# Substitutions in an antibody Fv against chorismate mutase

The target is chorismate mutase from Kangiellaceae.

Target sequence: MIYSKVRPTMDSIEAVRKKIDHLDEQIVQLIEQRADLVNSLIKLKQEQGVAVRVPEREREVVAQLHQRHGDHFTLEELQSIYQPIFDACVRIQLTD

Starting Fv, numbered sequentially along each chain: VH: QVQLVQSGAEVKKPGSSVKVSCKASGGSSGEALVSWVRQAPGQGLEYLGYILTQSGSKNYNEKFKGRVTITADKSTSTAYMELSSLRSEDTAVYYCARESRELGSLQGTRVVWGQGTMVTVSS VL: DVVMTQSPLSLPVTLGQPASISCRSSQSLQKRNGPAKLNWFQQRPGQSPRRLIYKVSNRDSGVPDRFSGSGSGTDFTLKISRVEAEDVGVYYCMQTTYLPFTFGQGTKLEIK

This is the structural model for those sequences.
Amino acid sequence: MIYSKVRPTMDSIEAVRKKIDHLDEQIVQLIEQRADLVNSLIKLKQEQGVAVRVPEREREVVAQLHQRHGDHFTLEELQSIYQPIFDACVRIQLTD
Amino acid sequence: QVQLVQSGAEVKKPGSSVKVSCKASGGSSGEALVSWVRQAPGQGLEYLGYILTQSGSKNYNEKFKGRVTITADKSTSTAYMELSSLRSEDTAVYYCARESRELGSLQGTRVVWGQGTMVTVSS
Amino acid sequence: DVVMTQSPLSLPVTLGQPASISCRSSQSLQKRNGPAKLNWFQQRPGQSPRRLIYKVSNRDSGVPDRFSGSGSGTDFTLKISRVEAEDVGVYYCMQTTYLPFTFGQGTKLEIK
């Protein structure tokens, strides 16, 4: 005799993966929107004498995000995630 | 006024490596993008890669990935390009180019090129 | 990689006459909300390259107004309204929209 158990509240691996895929779409879209905003500031930064890169501000931004929202991720992990984003935006500004 | 001075011409045997330097003088200490570009005799320009001088972030043209290494030394304002496993087709003038933004300027980026370094690979 | 194709590759011009150089990219250099990052460089005989134009149509500081750039998408043009003897050299387009950055093959401008 074969007995089957049903778990009425469990999402399948496939269902959870679909939710993760949706979040990944949003993450990339937000990173790109962030770059668009950085591009829109290029002329203002030049006019006001603001540097393209301010490492102290970059560190402060990530530290504040970790303080407010950090849970699963350490400060060091968020710094590693943001570093390529900062570097790409600097390239975009320097090659404009 | 920013100036880029590159190291002198080199003659190399196949299979060896070359390291070309690019020293910046008269510029700000802010972030800059230093590109490396080569030009074989009678040929066009070919992009090798870049480095951001403060963060050390870099990107290589995939054609040269595995043979090219780009580095920068902040304390001396000098960027380096090393090409390994040299072949005769690597014979070229190697240029560095630096892009930066001057603080308080209403102009676009500033682009300055080094004088070029001839690298000759022959047996 | 984005392939940049220039035409003509050789351009003999009479002094005082206009010159026009075409550059085509294998894909659009226009990002959704950003300008095309298409640049023009001049390399005089025996010299390092010098940027003339950035972002399609913006002249660099010290570049004479006889040089102009235009275009969008995949098609770009550098124009010299009146060629002078000092304009002899090779002209390259270069895109910085996509990594790796890529150059056209060059157009050699000569006085005939």
């Amino acid at each position: 005799m074969i007995y089957s158990k049903v778990r009425p509240t469990m999402d399948s691996i496939e269902a959870v993966r679909k939710k993760i895929d949706h979040l990944d779409e949003q993450i990339v879209q937000l990173i790109e929107q962030r770059a668009d905003l950085v591009n829109s500031l290029i002329k203002l930064k030049q006019e006001q004498g603001v540097a393209v890169r301010v490492p102290e501000r970059e560190r402060e931004v990530v530290a504040q995000l970790h303080q407010r929202h950090g849970d699963h991720f350490t400060l060091e992990e968020l710094q590693s995630i943001y570093q390529p984003i900062f570097d790409a935006c600097v390239r975009i500004q320097l090659t404009d | 006024q920013v100036q880029l001075v590159q190291s002198g011409a080199e003659v190399k045997k196949p299979g060896s490596s070359v390291k070309v330097s690019c020293k910046a003088s008269g510029g700000s200490s802010g972030e800059a993008l230093v590109s490396w570009v080569r030009q074989a005799p009678g040929q066009g320009l070919e992009y090798l890669g870049y480095i951001l001088t403060q963060s050390g972030s870099k990107n290589y043209n995939e054609k040269f990935k595995g043979r090219v290494t780009i580095t920068a030394d902040k304390s001396t304002s000098t960027a380096y390009m090393e090409l390994s496993s040299l072949r005769s087709e690597d014979t070229a003038v190697y240029y560095c180019a630096r892009e930066s933004r001057e603080l308080g300027s209403l102009q676009g980026t500033r682009v300055v090129w080094g004088q070029g370094t001839m690298v000759t690979v022959s047996s | 990689d984005v392939v940049m194709t220039q035409s003509p590759l050789s351009l003999p011009v009479t002094l005082g006459q206009p010159a026009s150089i075409s550059c085509r990219s294998s894909q659009s250099l226009q990002k959704r909300n950003g300008p095309a990052k298409l640049n023009w460089f001049q390399q005089r005989p025996g010299q390092s390259p010098r940027r003339l134009i950035y972002k399609v149509s913006n002249r660099d500081s010290g570049v004479p107004d006889r040089f102009s750039g235009s275009g969008s998408g995949t098609d770009f043009t550098l124009k010299i309204s009146r060629v002078e003897a000092e304009d002899v050299g090779v002209y390259y387009c270069m895109q910085t929209t996509y990594l790796p950055f890529t150059f056209g093959q060059g157009t050699k401008l000569e006085i005939k």

All structures and binding outcomes here are computed rather than measured.

## Trial 1

How does VH T109Y alter the interaction with the target?

Result: The predicted interaction is diminished, so the starting design remains the template. Like threonine, tyrosine rests against target Leu94, and it adds a hydrogen bond to the target Gln93 backbone. VL Arg32 also gains a salt bridge to target Asp36. These contacts do not explain the decline.

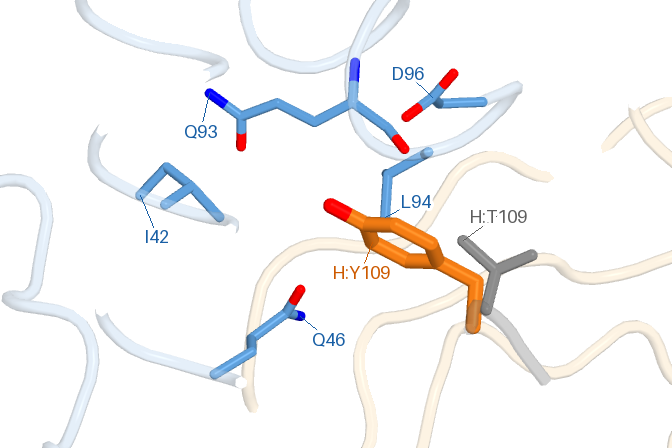
VH T109Y, with the old side chain gray, the new one orange and target residues, including Gln93 and Leu94, blue. Dashes in these pictures mark polar contacts in a single prediction; the text goes by what most predictions agree on, which may be fewer bonds.

## Trial 2

What is the impact of VH L52F/S100K on binding strength?

Result: Predicted binding strength decreases sharply, and the template stays. In the template, VH Leu52 lies against target Asp87 and Val90, while VH Ser100 grazes target Leu94. The variant cannot be placed reliably on the target, and neither substitution can be blamed alone.

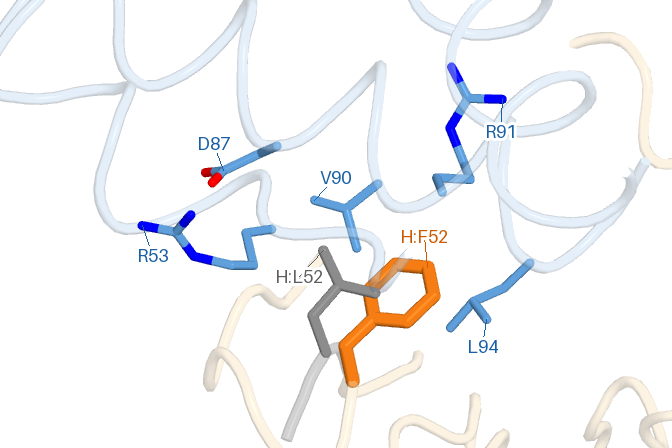
VH L52F with target Arg53, Asp87, Val90, Arg91 and Leu94.

## Trial 3

How does binding shift, if at all, with VH E31M/VL Y54R?

Result: Predicted binding hardly shifts, and neither substitution is kept. Methionine gives up the salt bridge from VH Glu31 to target Arg53, retains target Val90 and reaches target Val54. VL Arg54 hydrogen-bonds to the backbone of target Asp96, a residue the tyrosine only brushes. Gains and losses may cancel.

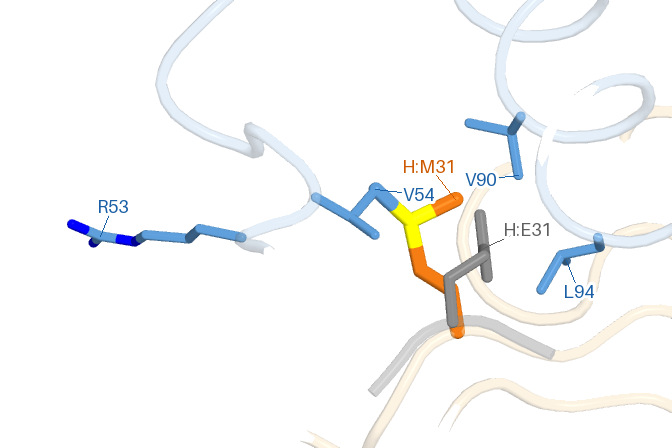
VH E31M with target Arg53, Val54, Val90 and Leu94.

## Trial 4

Does VH S29F cost anything in binding?

Result: No cost is predicted; binding holds and the template stays. Neither serine nor phenylalanine makes lasting contact with the target. The salt bridge between VH Glu31 and target Arg53 again disappears without penalty, suggesting that it contributes little.

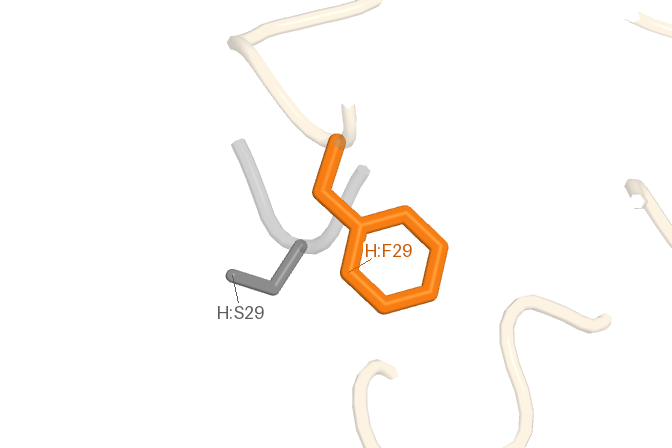
VH S29F, with no target residue close enough to draw.

## Trial 5

How does VH G104Q/Q107P alter the interaction?

Result: The modelled interaction is essentially unaltered, and the pair is not kept. VH Gln104 makes a backbone hydrogen bond with target Gln46 and meets target Gly49, both of which glycine only skims. Proline, which has no backbone NH, loses the bond from VH Gln107 to target Gln46, but VH Gly108 gains one and may compensate.

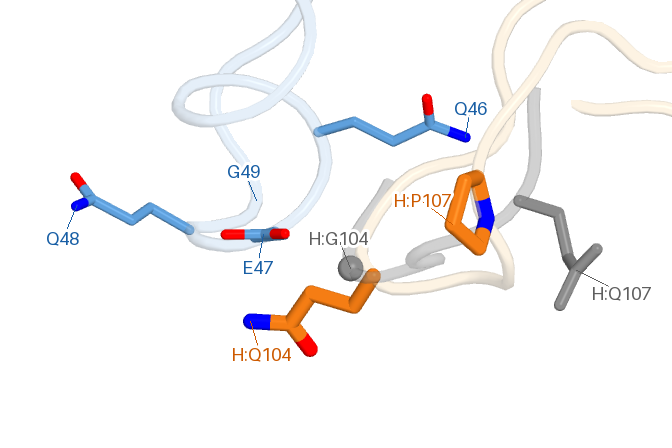
VH G104Q/Q107P with target Gln46, Glu47, Gln48 and Gly49.

## Trial 6

What impact does VH L52K/L106N have on binding strength?

Result: Computed binding strength decreases greatly, and the template stays. In the template, VH Leu52 contacts target Asp87 and Val90, and VH Leu106 contacts target Glu47. The variant has no dependable placement. This pair and that of Trial 2 both replace VH Leu52, hinting that its size and nonpolar character matter, though neither isolates it.

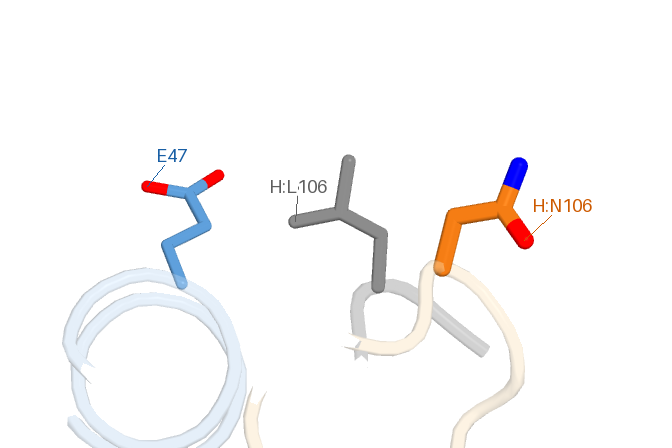
VH L106N with target Glu47, the variant overlaid on the template's pose.

## Trial 7

Does binding shift with VH G104R, and if so, how?

Result: Predicted binding shifts upward, and this variant becomes the template. Where glycine makes only glancing contact, arginine forms a backbone-to-backbone hydrogen bond with target Gln46, lies along target Gln48 and Gly49, and bonds to that Gln48's backbone. A target helix ends here, so its exposed carbonyls may suit a positive side chain better than the neutral glutamine of Trial 5.

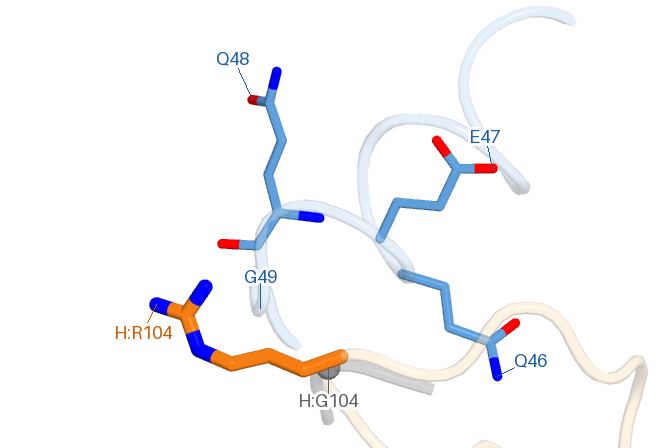
VH G104R with target Gln46, Glu47, Gln48 and Gly49.

## Trial 8

Does VH L103T cost any binding?

Result: Yes, some predicted binding is lost, so leucine stays. It covers target Gly49 and Ala51, whereas threonine scarcely reaches the former. The VH Glu102 backbone also loses its hydrogen bond to target Gln46. The longer, nonpolar side chain probably helps seat this loop, CDR-H3.

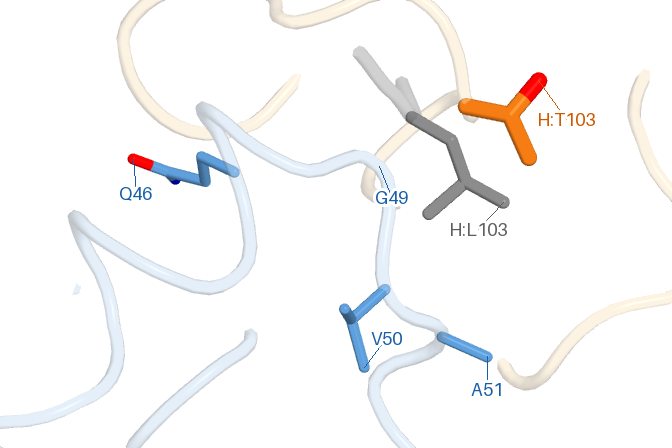
VH L103T with target Gln46, Gly49, Val50 and Ala51.

## Trial 9

How does VH E99Q alter the interaction?

Result: The predicted interaction is enhanced, and the substitution joins the template. Glutamate sits against target Leu94, while glutamine only brushes target Leu94, Thr95 and Asp96. VH Thr109, however, gains hydrogen bonds to target Asp96, even as VH Arg104 stops resting on target Gln48. Removing a negative charge plausibly lets the target's acidic C-terminus settle closer.

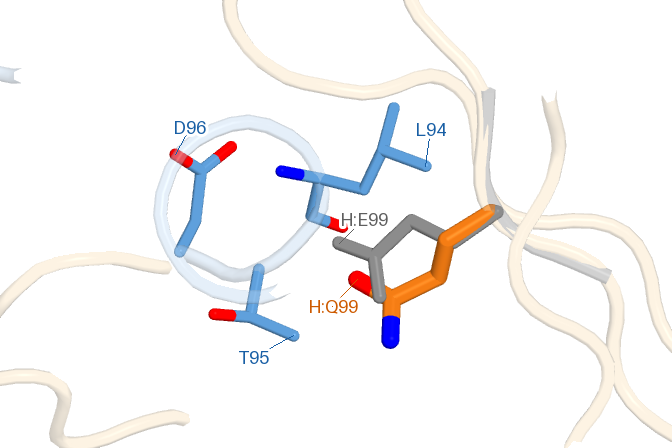
VH E99Q with target Leu94, Thr95 and Asp96.

## Trial 10

What is the impact of VH K58T on binding strength?

Result: Predicted binding strength is about the same, and the template stays. Neither lysine nor threonine engages the target steadily, which probably explains why losing the charge matters little.

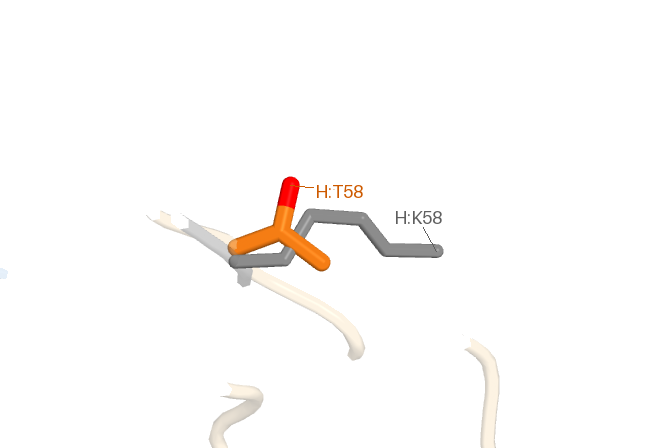
VH K58T, with no target residue near enough to show.

## Trial 11

How does binding shift, if at all, with VH S55N/T109A?

Result: Modelled binding does not shift appreciably, and the pair is not kept. Asparagine preserves serine's hydrogen bond to target Asp87, and VH Ser57 adds another. Alanine sheds threonine's side-chain contacts with target Leu94 and Asp96 but retains the backbone bond to the latter, perhaps the more important link.

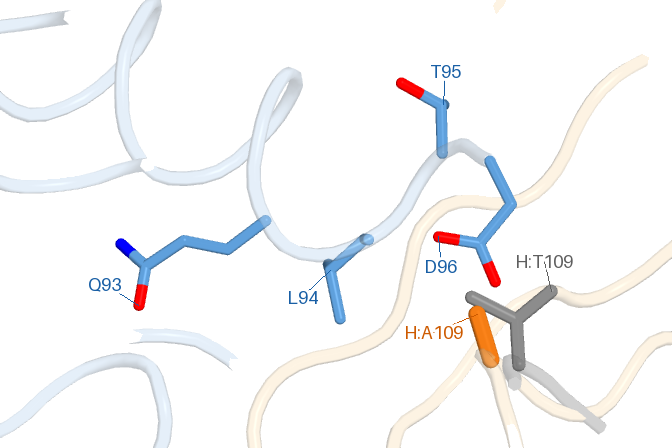
VH T109A with target Gln93, Leu94, Thr95 and Asp96.

## Trial 12

Does VH S57A cost anything in binding?

Result: No, predicted binding holds, and the template is unchanged. Alanine leans on target Asp87 just as serine does, so the hydroxyl appears dispensable.

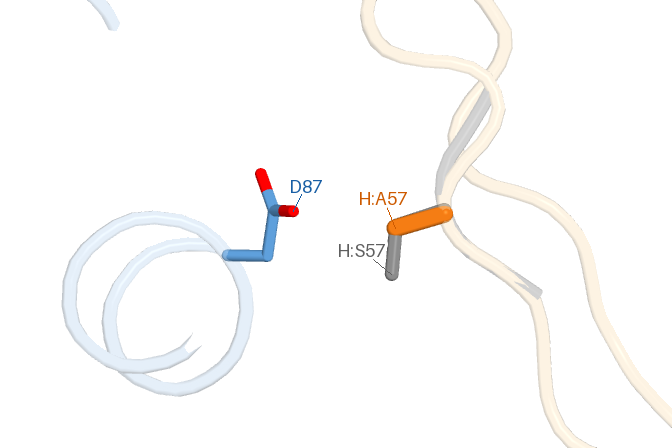
VH S57A with target Asp87.

## Trial 13

How does VH S57K alter the interaction?

Result: It leaves the computed interaction much as it is, and serine stays. Lysine also touches target Asp87 but forms no salt bridge. Placing opposite charges near each other does not ensure that they pair.

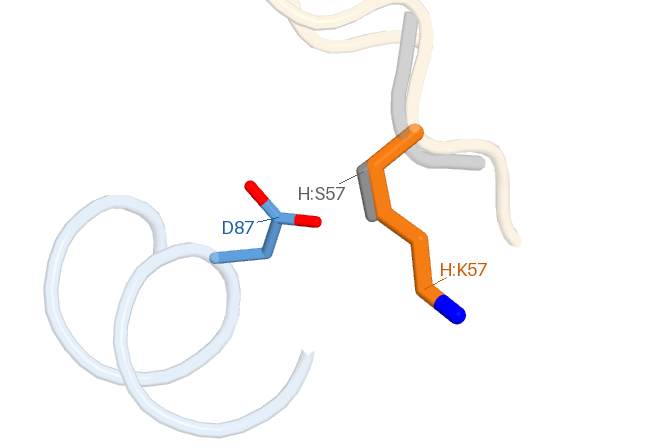
VH S57K with target Asp87.

## Trial 14

What impact does VL K37N/F101Y have on binding strength?

Result: Predicted binding strength decreases, and the template stays. VL Lys37 hydrogen-bonds to target Ile92 and Thr95, whereas the shorter asparagine merely rests on target Asp96. VL Tyr101 keeps phenylalanine's contact with target Thr95 and adds a hydrogen bond to target Arg91. Elsewhere, VL Lys55 loses its salt bridge to target Asp96. The lost lysine contacts may outweigh the gains, though the substitutions are not tested separately.

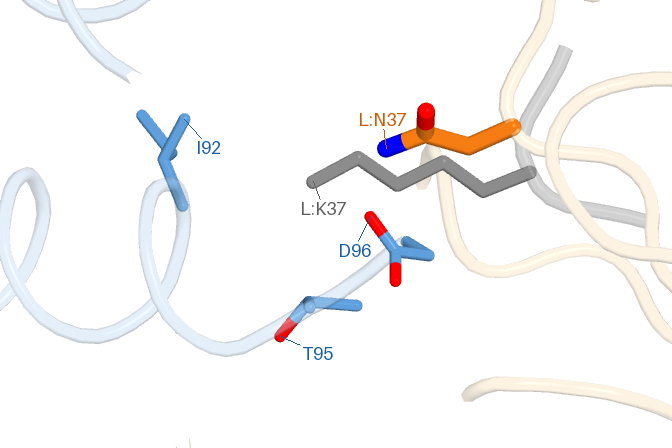
VL K37N with target Ile92, Thr95 and Asp96.

## Trial 15

Does binding shift with VH S100W/T109V, and if so, how?

Result: Predicted binding shifts upward, and both substitutions enter the template. Tryptophan, like serine, only grazes target Leu94. Valine loses threonine's side-chain hydrogen bond to target Asp96, keeps the backbone bond and extends its contact to target Thr95. VH Gln99 gains a bond to the target Leu94 backbone. A snugger fit around the target's tail is plausible, but neither substitution earns the credit alone.

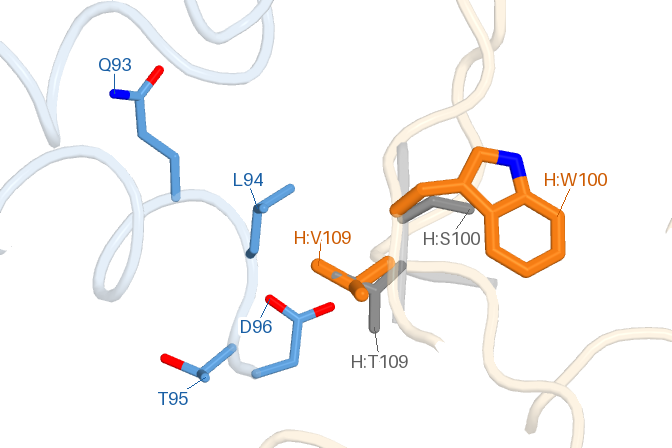
VH S100W/T109V with target Gln93, Leu94, Thr95 and Asp96.

## Trial 16

Does VH R104G/V109T cost any binding?

Result: Yes, some predicted binding is lost, and the template stays. Glycine keeps the backbone bond with target Gln46 but loses arginine's contact with target Gly49. Threonine regains its side-chain bond to target Asp96 and lets go of target Thr95. The decline agrees with Trial 7, so it does not establish a separate benefit from valine.

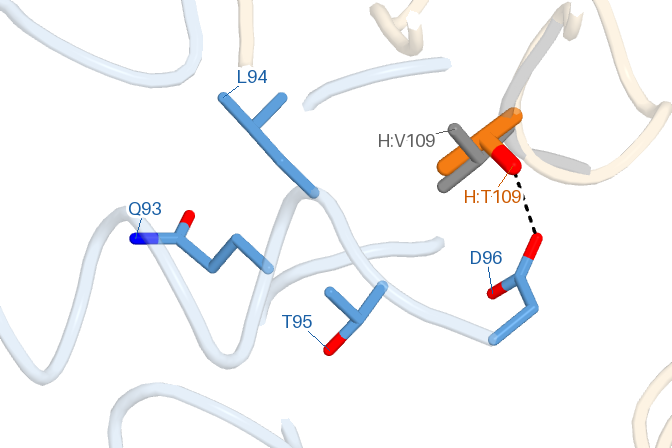
VH V109T with target Gln93, Leu94, Thr95 and Asp96.

## The final design

The best design is the template from Trial 15, carrying VH E99Q/S100W/G104R/T109V. It is predicted to bind far better than the start, with moderate confidence in the modelled interface.

Final Fv: VH: QVQLVQSGAEVKKPGSSVKVSCKASGGSSGEALVSWVRQAPGQGLEYLGYILTQSGSKNYNEKFKGRVTITADKSTSTAYMELSSLRSEDTAVYYCARQWRELRSLQGVRVVWGQGTMVTVSS VL: DVVMTQSPLSLPVTLGQPASISCRSSQSLQKRNGPAKLNWFQQRPGQSPRRLIYKVSNRDSGVPDRFSGSGSGTDFTLKISRVEAEDVGVYYCMQTTYLPFTFGQGTKLEIK

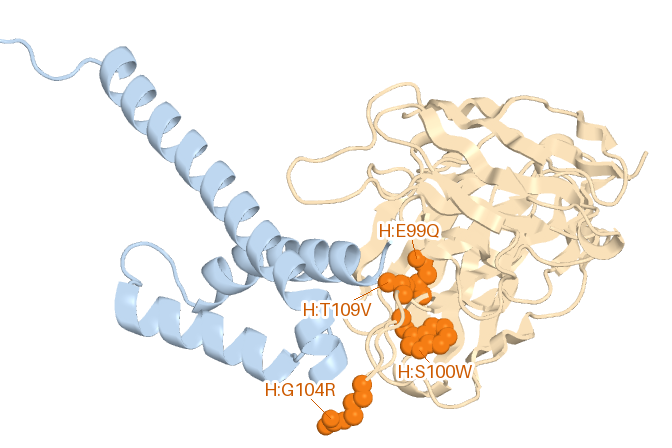
The final complex, with the target pale blue, the binder pale orange and side chains that differ from the start as orange spheres.

## What this target wants from a binder

The predictions favor a close fit around the target's C-terminus, Leu94 to Asp96. That means neutral glutamine rather than glutamate at VH 99, with VL Lys37 and Lys55 nearby offering hydrogen bonds and positive charge. Compact valine at VH 109 is favored together with tryptophan at VH 100.

Around target Gln46 to Gly49, they favor backbone hydrogen bonds from CDR-H3, with nonpolar leucine at VH 103 and long, positive arginine at VH 104. VH Arg101 spans both patches but is never varied. Against target Asp87 and Val90, leucine appears the safest choice at VH 52, on evidence from paired substitutions only.

The predictions argue against bulky tyrosine at VH 109, threonine at VH 103 and, less certainly, an aromatic or charged residue at VH 52 or a shorter one at VL 37. The substitutions tried at VH 29, 31, 55, 57 and 58 offer little predicted gain.